User: The target is an L7Ae/L30e/S12e/Gadd45 family ribosomal protein from Stomatobaculum.

Target sequence: MKDMGKQTEHLRLKVLRALGMAQRAGRLASGEFMTEREIQSFRATLVIVAEDASEQTKKKFRNKCEFYEVPFVCFSTMGELGKAIGKEQRASLALCDEGFTKAVLALLEQIGGEQDES

Starting minibinder: PRERLLRLARGNGEAARAVLRFLRLARRRRMSREEMEEYAAFLAEIYEEHPDDEPVPEELRREIERLLESLPQ

Structure prediction before any mutation:
């Protein structure tokens, strides 16, 4: 249990760096309109919505991802997501690459597993 | 809709991957012929906007063709 906060923060930073790498590689779209378009065009392979986004925004993307069978997670904050990709605040991102998606999901599972030490 | 989706799938690898995901969903959701026609037009408009020259992997093209044969015309 000791240092769980530091391990989680380290993993969170790795996710944010991976998102920045995906953005620089041209494999990430951001913002509500582009995220929705990438889902509907079957380009999106993972959708990330900030934890501090409105409940309306979270529900919209959760439902849309369920229909289009795209993995969906709530993660980080709008400020952190925007900074990670060199933008202002961003409520939603669409990752458009299977390789980046696999890496990010693996990190998120480690965060969830470490937090769920009951 | 089949001819349009085949043209998209032969155009570039990005479009082919999108078509594959669409066809799998269309089969799972049992989309009607009319629904598929409408969506194929939507996808064509999207991918004609963002052309690239990425080659289409042969196995991806074959899987798309196989799925199309299994769906209503």

Advisor: All structures and binding outcomes here are computed predictions, not laboratory measurements.

User: What happens with p.Glu14Lys and p.His50Asn in the binder?

Advisor: Binder Glu14 forms a salt bridge with target Arg43, while His50 has no steady partner. The modelled interface is essentially unchanged, so the starting design remains the parent, the one to beat. Neither new residue holds a contact, and binder Tyr47 stops packing against target Arg43. The salt bridge appears dispensable here.

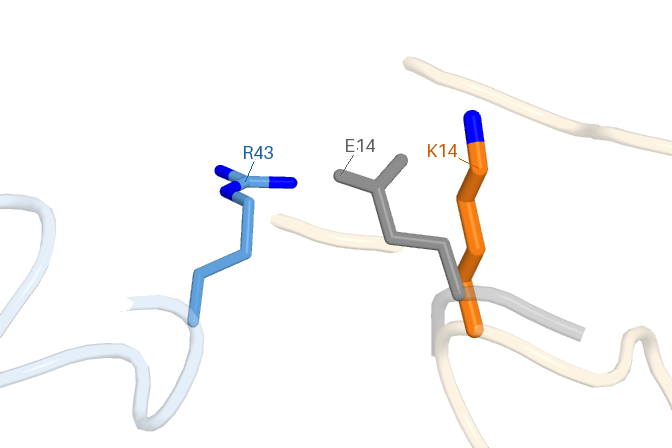
The p.Glu14Lys change near target Arg43, with the old side chain gray, the new one orange and target residues blue. Only one of the repeated predictions is pictured each time, with dashes for its possible hydrogen bonds; the text follows the consensus of the predictions, so the two can differ.

User: What about p.Tyr47Gln with p.Glu49Tyr?

Advisor: Binder Tyr47 hydrogen-bonds to the target's Ser41 backbone and lies against its Arg43; Glu49 has no regular contact. The modelled interface deteriorates sharply, and the binder cannot be placed reliably. Losing the Tyr47 ring is a plausible cause, though the changes are not separated.

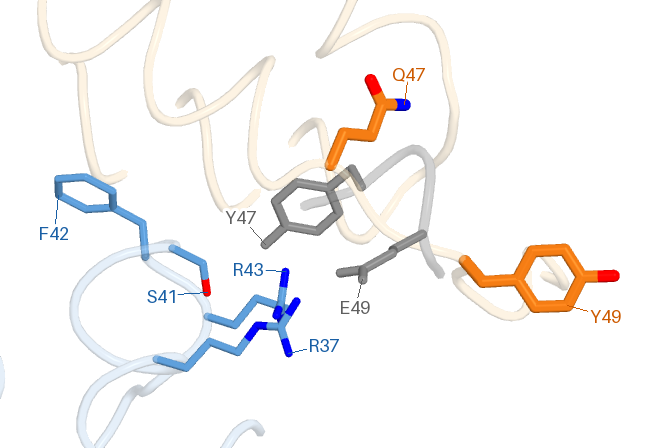
The p.Tyr47Gln and p.Glu49Tyr changes, with target Arg37, Ser41, Phe42 and Arg43.

User: And p.His50Glu alone?

Advisor: This binder loop histidine has no lasting target contact. The modelled interface deteriorates. Glu50 gains a salt bridge to target Arg43, but binder Tyr39 loses its packing on target Phe42 and its hydrogen bonds to the target's Gln40 backbone and Tyr68. Those losses may outweigh the new bridge.

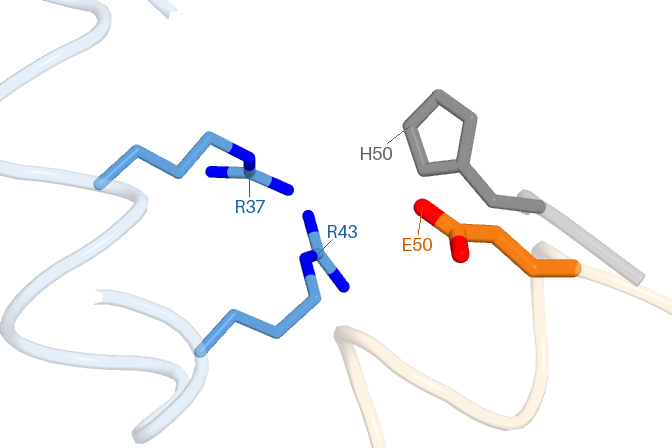
The p.His50Glu change, with target Arg37 and Arg43.

User: How do p.Leu43Val and p.Glu49Asn fare?

Advisor: Binder Leu43, in helix 3, rests on target Ser41, whereas Glu49 is unengaged. The modelled interface deteriorates greatly, leaving no dependable binding arrangement. Valine is shorter and less suited to helices, which may contribute.

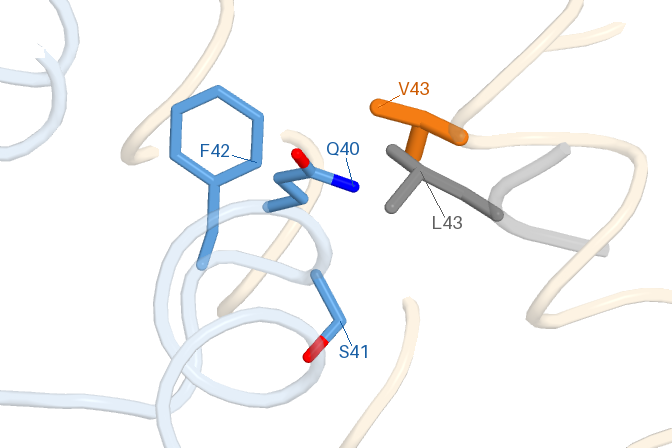
The p.Leu43Val change, with target Gln40, Ser41 and Phe42.

User: What follows from p.Arg21Met with p.Tyr39Trp?

Advisor: Both original residues pack against target Phe42. Binder Arg21 also hydrogen-bonds to the target backbone at Phe42 and Ala44, and Tyr39 to the target's Gln40 backbone and Tyr68. The modelled interface deteriorates severely, and placement becomes uncertain. Lost hydrogen bonds or tryptophan's bulk could be responsible.

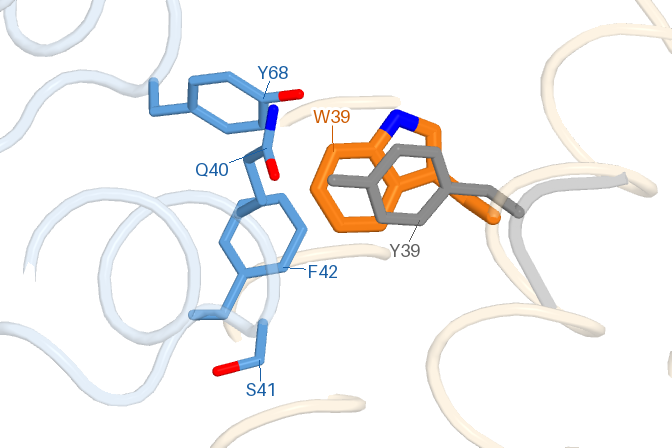
The p.Tyr39Trp change laid onto the parent's pose, with target Gln40, Ser41, Phe42 and Tyr68.

User: What about p.Glu49Gln and p.His50Trp?

Advisor: Neither binder loop residue consistently touches the target. In this variant the modelled interface deteriorates, with no trustworthy docking. The contacts do not explain why.

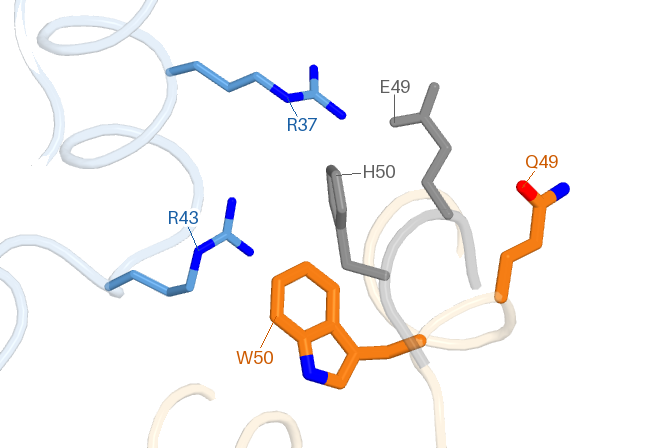
The p.His50Trp and p.Glu49Gln changes, with target Arg37 and Arg43.

User: And p.Leu25Phe with p.Ile46Val?

Advisor: Binder Leu25, in helix 2, meets target Phe42, Tyr68 and Glu69; Ile46, in helix 3, meets target Arg37 and Ser41. The modelled interface improves, and this variant becomes the parent. Phe25 adds target Phe67, while Val46 keeps only Ser41. Binder Arg21 gains a salt bridge to target Glu98, although some hydrogen bonds to the target backbone disappear. A ring probably suits this aromatic patch, but either change could contribute.

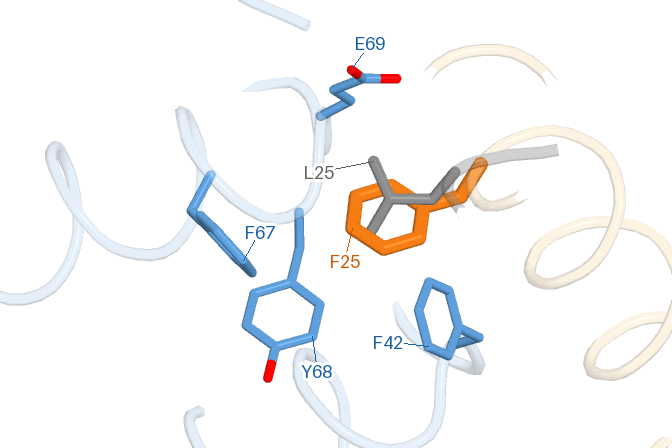
The p.Leu25Phe change, with target Phe42, Phe67, Tyr68 and Glu69.

User: What do p.Ala18Tyr and p.Phe25Val do?

Advisor: Binder Ala18 sits against target Phe42, and Phe25 spans the aromatic patch. The modelled interface deteriorates drastically, and no reliable arrangement emerges. Tyrosine may crowd a tight spot while valine leaves the patch underfilled.

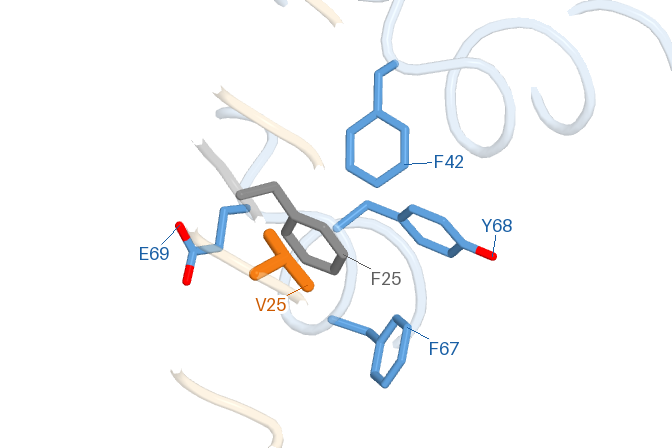
The p.Phe25Val change, with target Phe42, Phe67, Tyr68 and Glu69.

User: And p.Phe25Ile by itself?

Advisor: Binder Phe25 touches target Phe42, Phe67, Tyr68 and Glu69. With isoleucine, the modelled interface deteriorates sharply. Ile25 misses Phe67, and despite some gains elsewhere, binder Ala18 loses target Phe42 and binder Arg21 loses target Glu98. Hydrophobicity alone seems insufficient without the ring's reach and shape.

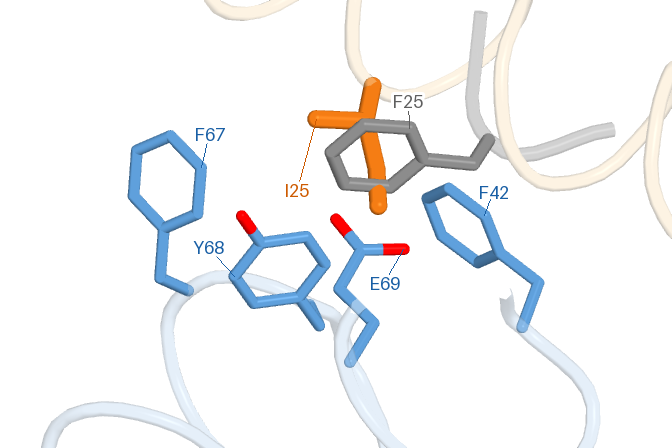
The p.Phe25Ile change, with target Phe42, Phe67, Tyr68 and Glu69.

User: How does p.Arg29Met fare?

Advisor: Binder Arg29 lies against target Phe67, hydrogen-bonds to its backbone and forms a salt bridge with target Glu69. The modelled interface deteriorates greatly. Methionine retains only the packing, suggesting that arginine's charged, hydrogen-bonding tip is what matters.

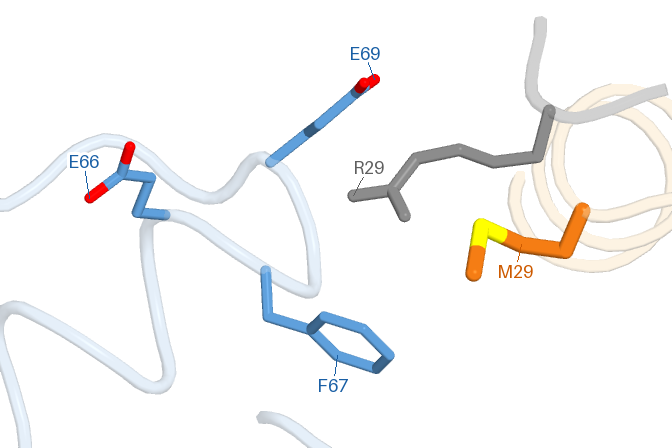
The p.Arg29Met change, with target Glu66, Phe67 and Glu69.

User: What about p.Ala9Leu with p.Glu14Asp?

Advisor: Binder Ala9, in a loop, has no steady partner; Glu14 pairs with target Arg27 and Arg43 in this parent. The modelled interface improves, and both changes carry forward. Leu9 stays unengaged and Asp14 pairs only with target Arg27, so the contacts leave the gain unexplained.

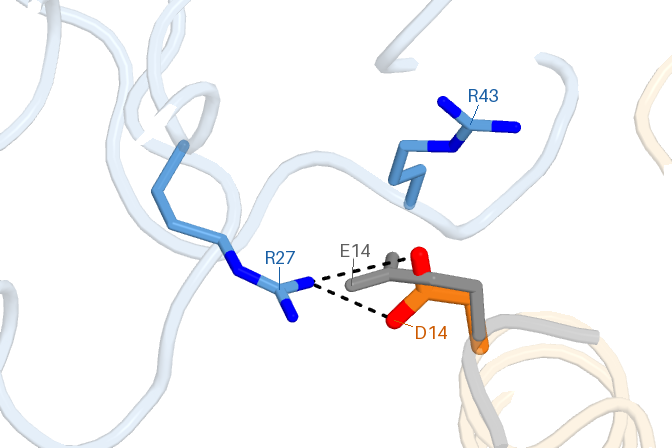
The p.Glu14Asp change, with target Arg27 and Arg43.

User: What does p.His50Glu do in this parent?

Advisor: Binder His50 still lacks a stable contact. This time the modelled interface improves, giving a new parent. Glu50 again bridges to target Arg43, now without costing contacts elsewhere. The value of this charge pair apparently depends on the surrounding sequence.

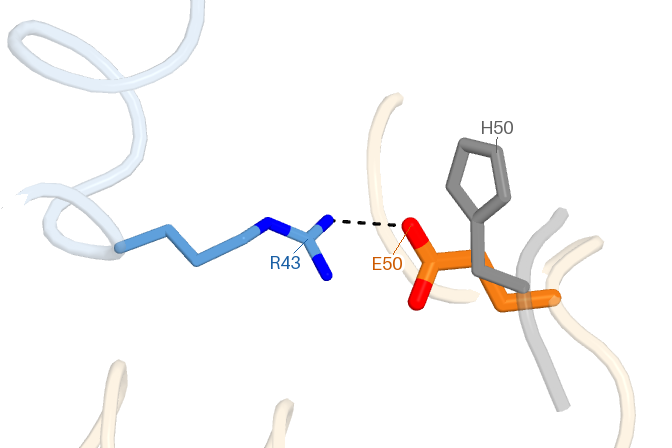
The p.His50Glu change, with target Arg43.

User: And p.Ile64Ala?

Advisor: Binder Ile64, in helix 4, makes no persistent target contact. The modelled interface deteriorates. Alanine makes none either, so the cause may be indirect, perhaps poorer packing within the binder.

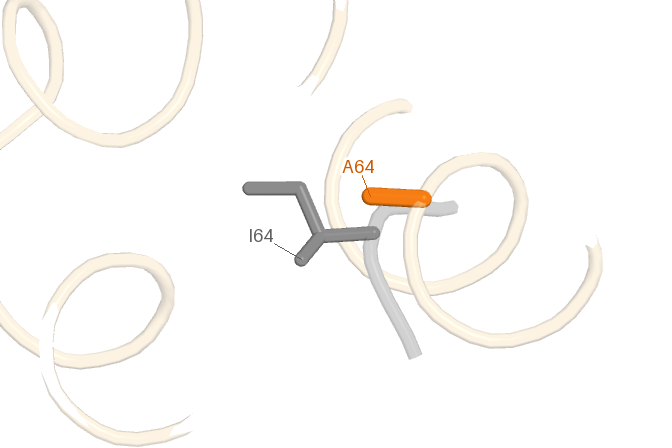
The p.Ile64Ala change, with no target residue near enough to draw.

User: What happens with p.Phe42Trp?

Advisor: The binder's own Phe42, in helix 3, leans on target Gln40 and Ser41. The modelled interface deteriorates severely. Tryptophan only grazes those residues and target Arg37, although binder Tyr39 regains its hydrogen bond to the Gln40 backbone. The double ring probably fits this surface poorly.

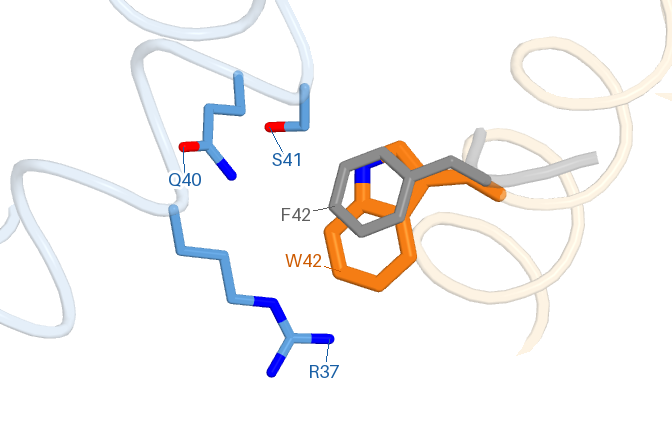
The p.Phe42Trp change, with target Arg37, Gln40 and Ser41.

User: And p.Arg27Lys with p.Phe42Tyr?

Advisor: Binder Arg27 has no regular target partner, and binder Phe42 contacts target Gln40 and Ser41. Here the modelled interface improves, so both changes join the parent. Lys27 remains unengaged and Tyr42 keeps the same packing. A hydroxyl may suit these polar neighbors, but no new hydrogen bond appears and neither change is isolated.

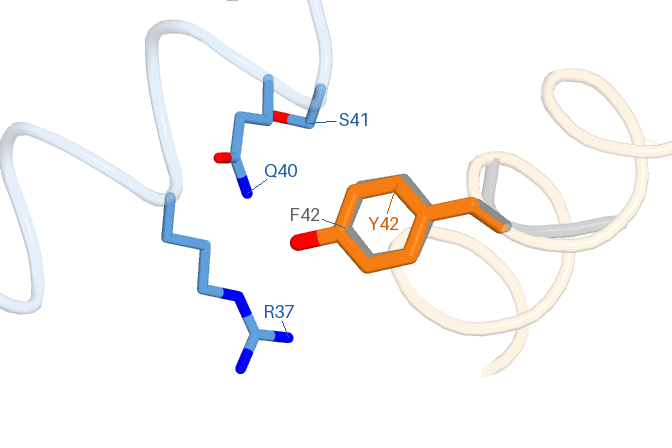
The p.Phe42Tyr change, with target Arg37, Gln40 and Ser41.

User: How about p.Phe22Ala with p.Ile64Ala?

Advisor: Binder Phe22 presses against target Phe42, while Ile64 has no steady contact. The modelled interface deteriorates drastically, with no credible placement. Since p.Ile64Ala alone costs less in an earlier parent, removing the ring probably adds damage.

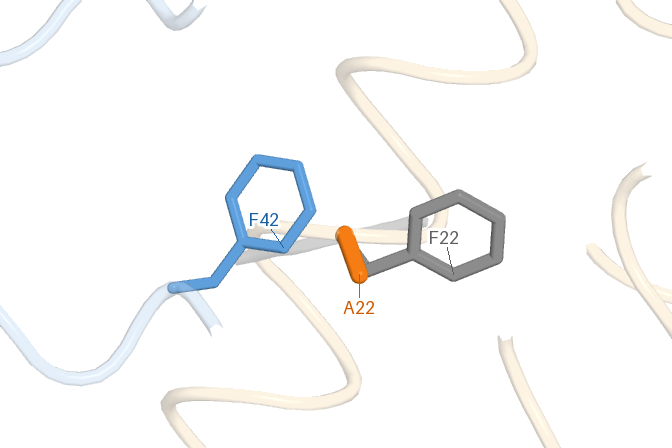
The p.Phe22Ala change, with target Phe42.

User: What do p.Arg28Gly and p.Arg29Trp do?

Advisor: Both binder arginines form salt bridges with target Glu69, and Arg29 hydrogen-bonds to the target's Phe67 backbone. The modelled interface deteriorates greatly, leaving the binder's position unresolved. Losing both charges is a likely cause, and glycine may also loosen helix 2.

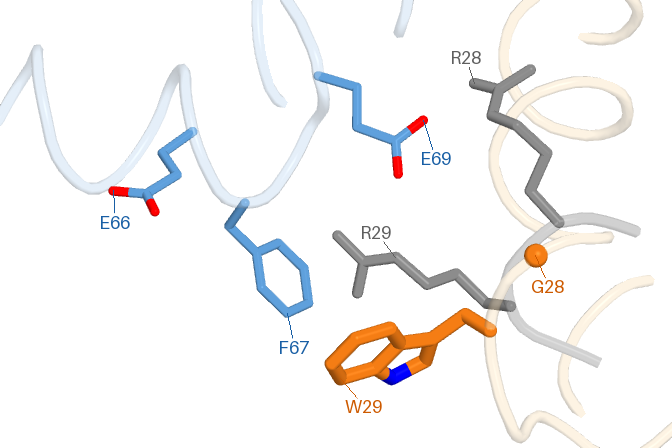
The p.Arg29Trp and p.Arg28Gly changes laid onto the parent's pose, with target Glu66, Phe67 and Glu69.

User: And p.Tyr39Met with p.Tyr47His?

Advisor: Binder Tyr39 touches target Phe42 and Tyr68; Tyr47 covers target Ser41 and Arg43 and hydrogen-bonds to the Ser41 backbone. The modelled interface deteriorates sharply. Of these partners, Met39 keeps only Phe42 and His47 only Arg43. Binder Asp14 also loses a bridge to target Arg43 that this parent has. Both replacements seem to cover less surface than tyrosine.

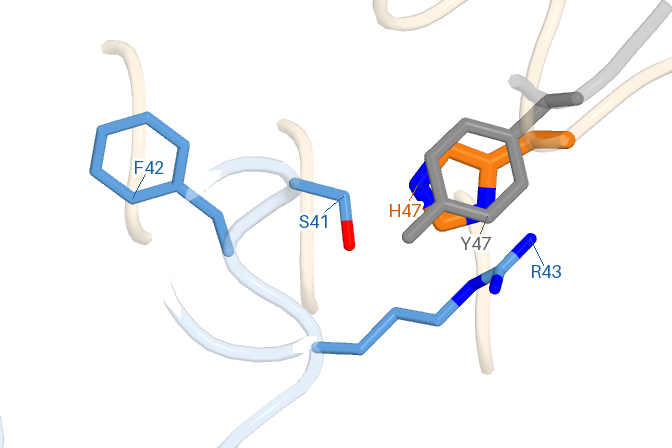
The p.Tyr47His change, with target Ser41, Phe42 and Arg43.

User: What about p.Tyr42Ser with p.Tyr47Ser?

Advisor: Together these binder tyrosines cover target Gln40, Ser41 and Arg43. Without them, the modelled interface deteriorates severely. Neither serine holds a contact, binder Ala18 loses target Phe42, and target Arg43 loses binder Asp14 while picking up Val46. Serine is presumably too short to stand in for a ring.

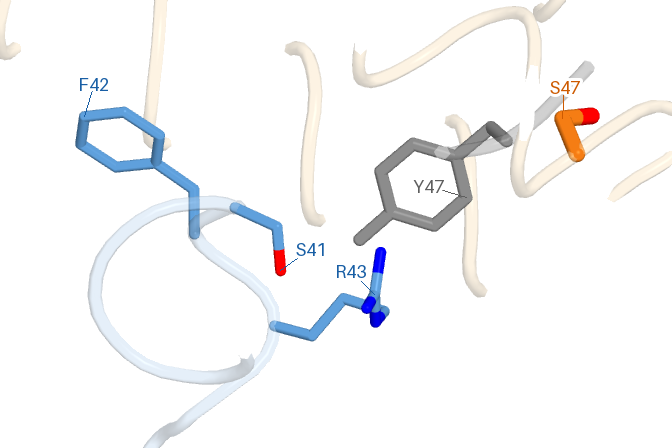
The p.Tyr47Ser change, with target Ser41, Phe42 and Arg43.

User: Which design is best overall?

Advisor: The current parent, whose modelled interface improves greatly on the start and is confidently predicted. It carries p.Ala9Leu, p.Glu14Asp, p.Leu25Phe, p.Arg27Lys, p.Phe42Tyr, p.Ile46Val and p.His50Glu.

Final sequence: PRERLLRLLRGNGDAARAVLRFLRFAKRRRMSREEMEEYAAYLAEVYEEEPDDEPVPEELRREIERLLESLPQ

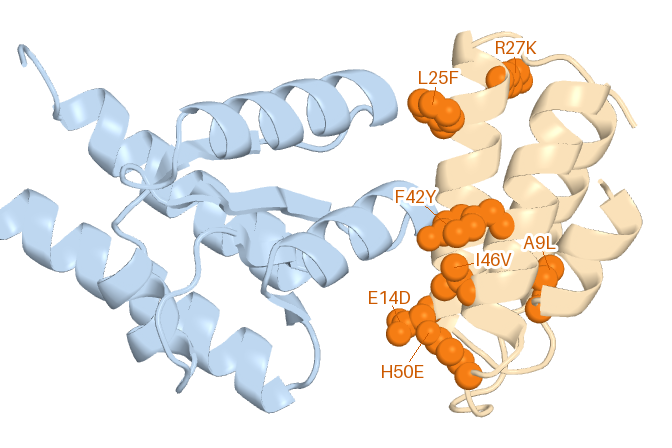
The final complex, with the target pale blue, the binder pale orange and side chains that differ from the start as orange spheres.

User: What does this target want from a binder?

Advisor: The predictions favor enclosing target Phe42 with binder Ala18, Arg21, Phe22, Phe25 and Tyr39, with the ring at 25 also reaching target Phe67 and Tyr68. Along target Gln40 and Ser41, they favor binder tyrosines at 42 and 47, beside Leu43 and Val46.

Around this core, they favor complementary charges: binder Arg28 and Arg29 for target Glu69, Arg21 for target Glu98, and Asp14 and Glu50 toward target Arg43. The acidic pair is less clear-cut, since the starting design tolerates lysine at 14 and Glu50 helps only in a later parent.

They argue against aliphatic residues at binder position 25, an uncharged residue at 29, tryptophan at 42 and trimming Ile64 to alanine. Shrinking the aromatics at 22, 39 or 47 also looks unfavorable, though that evidence comes from paired changes.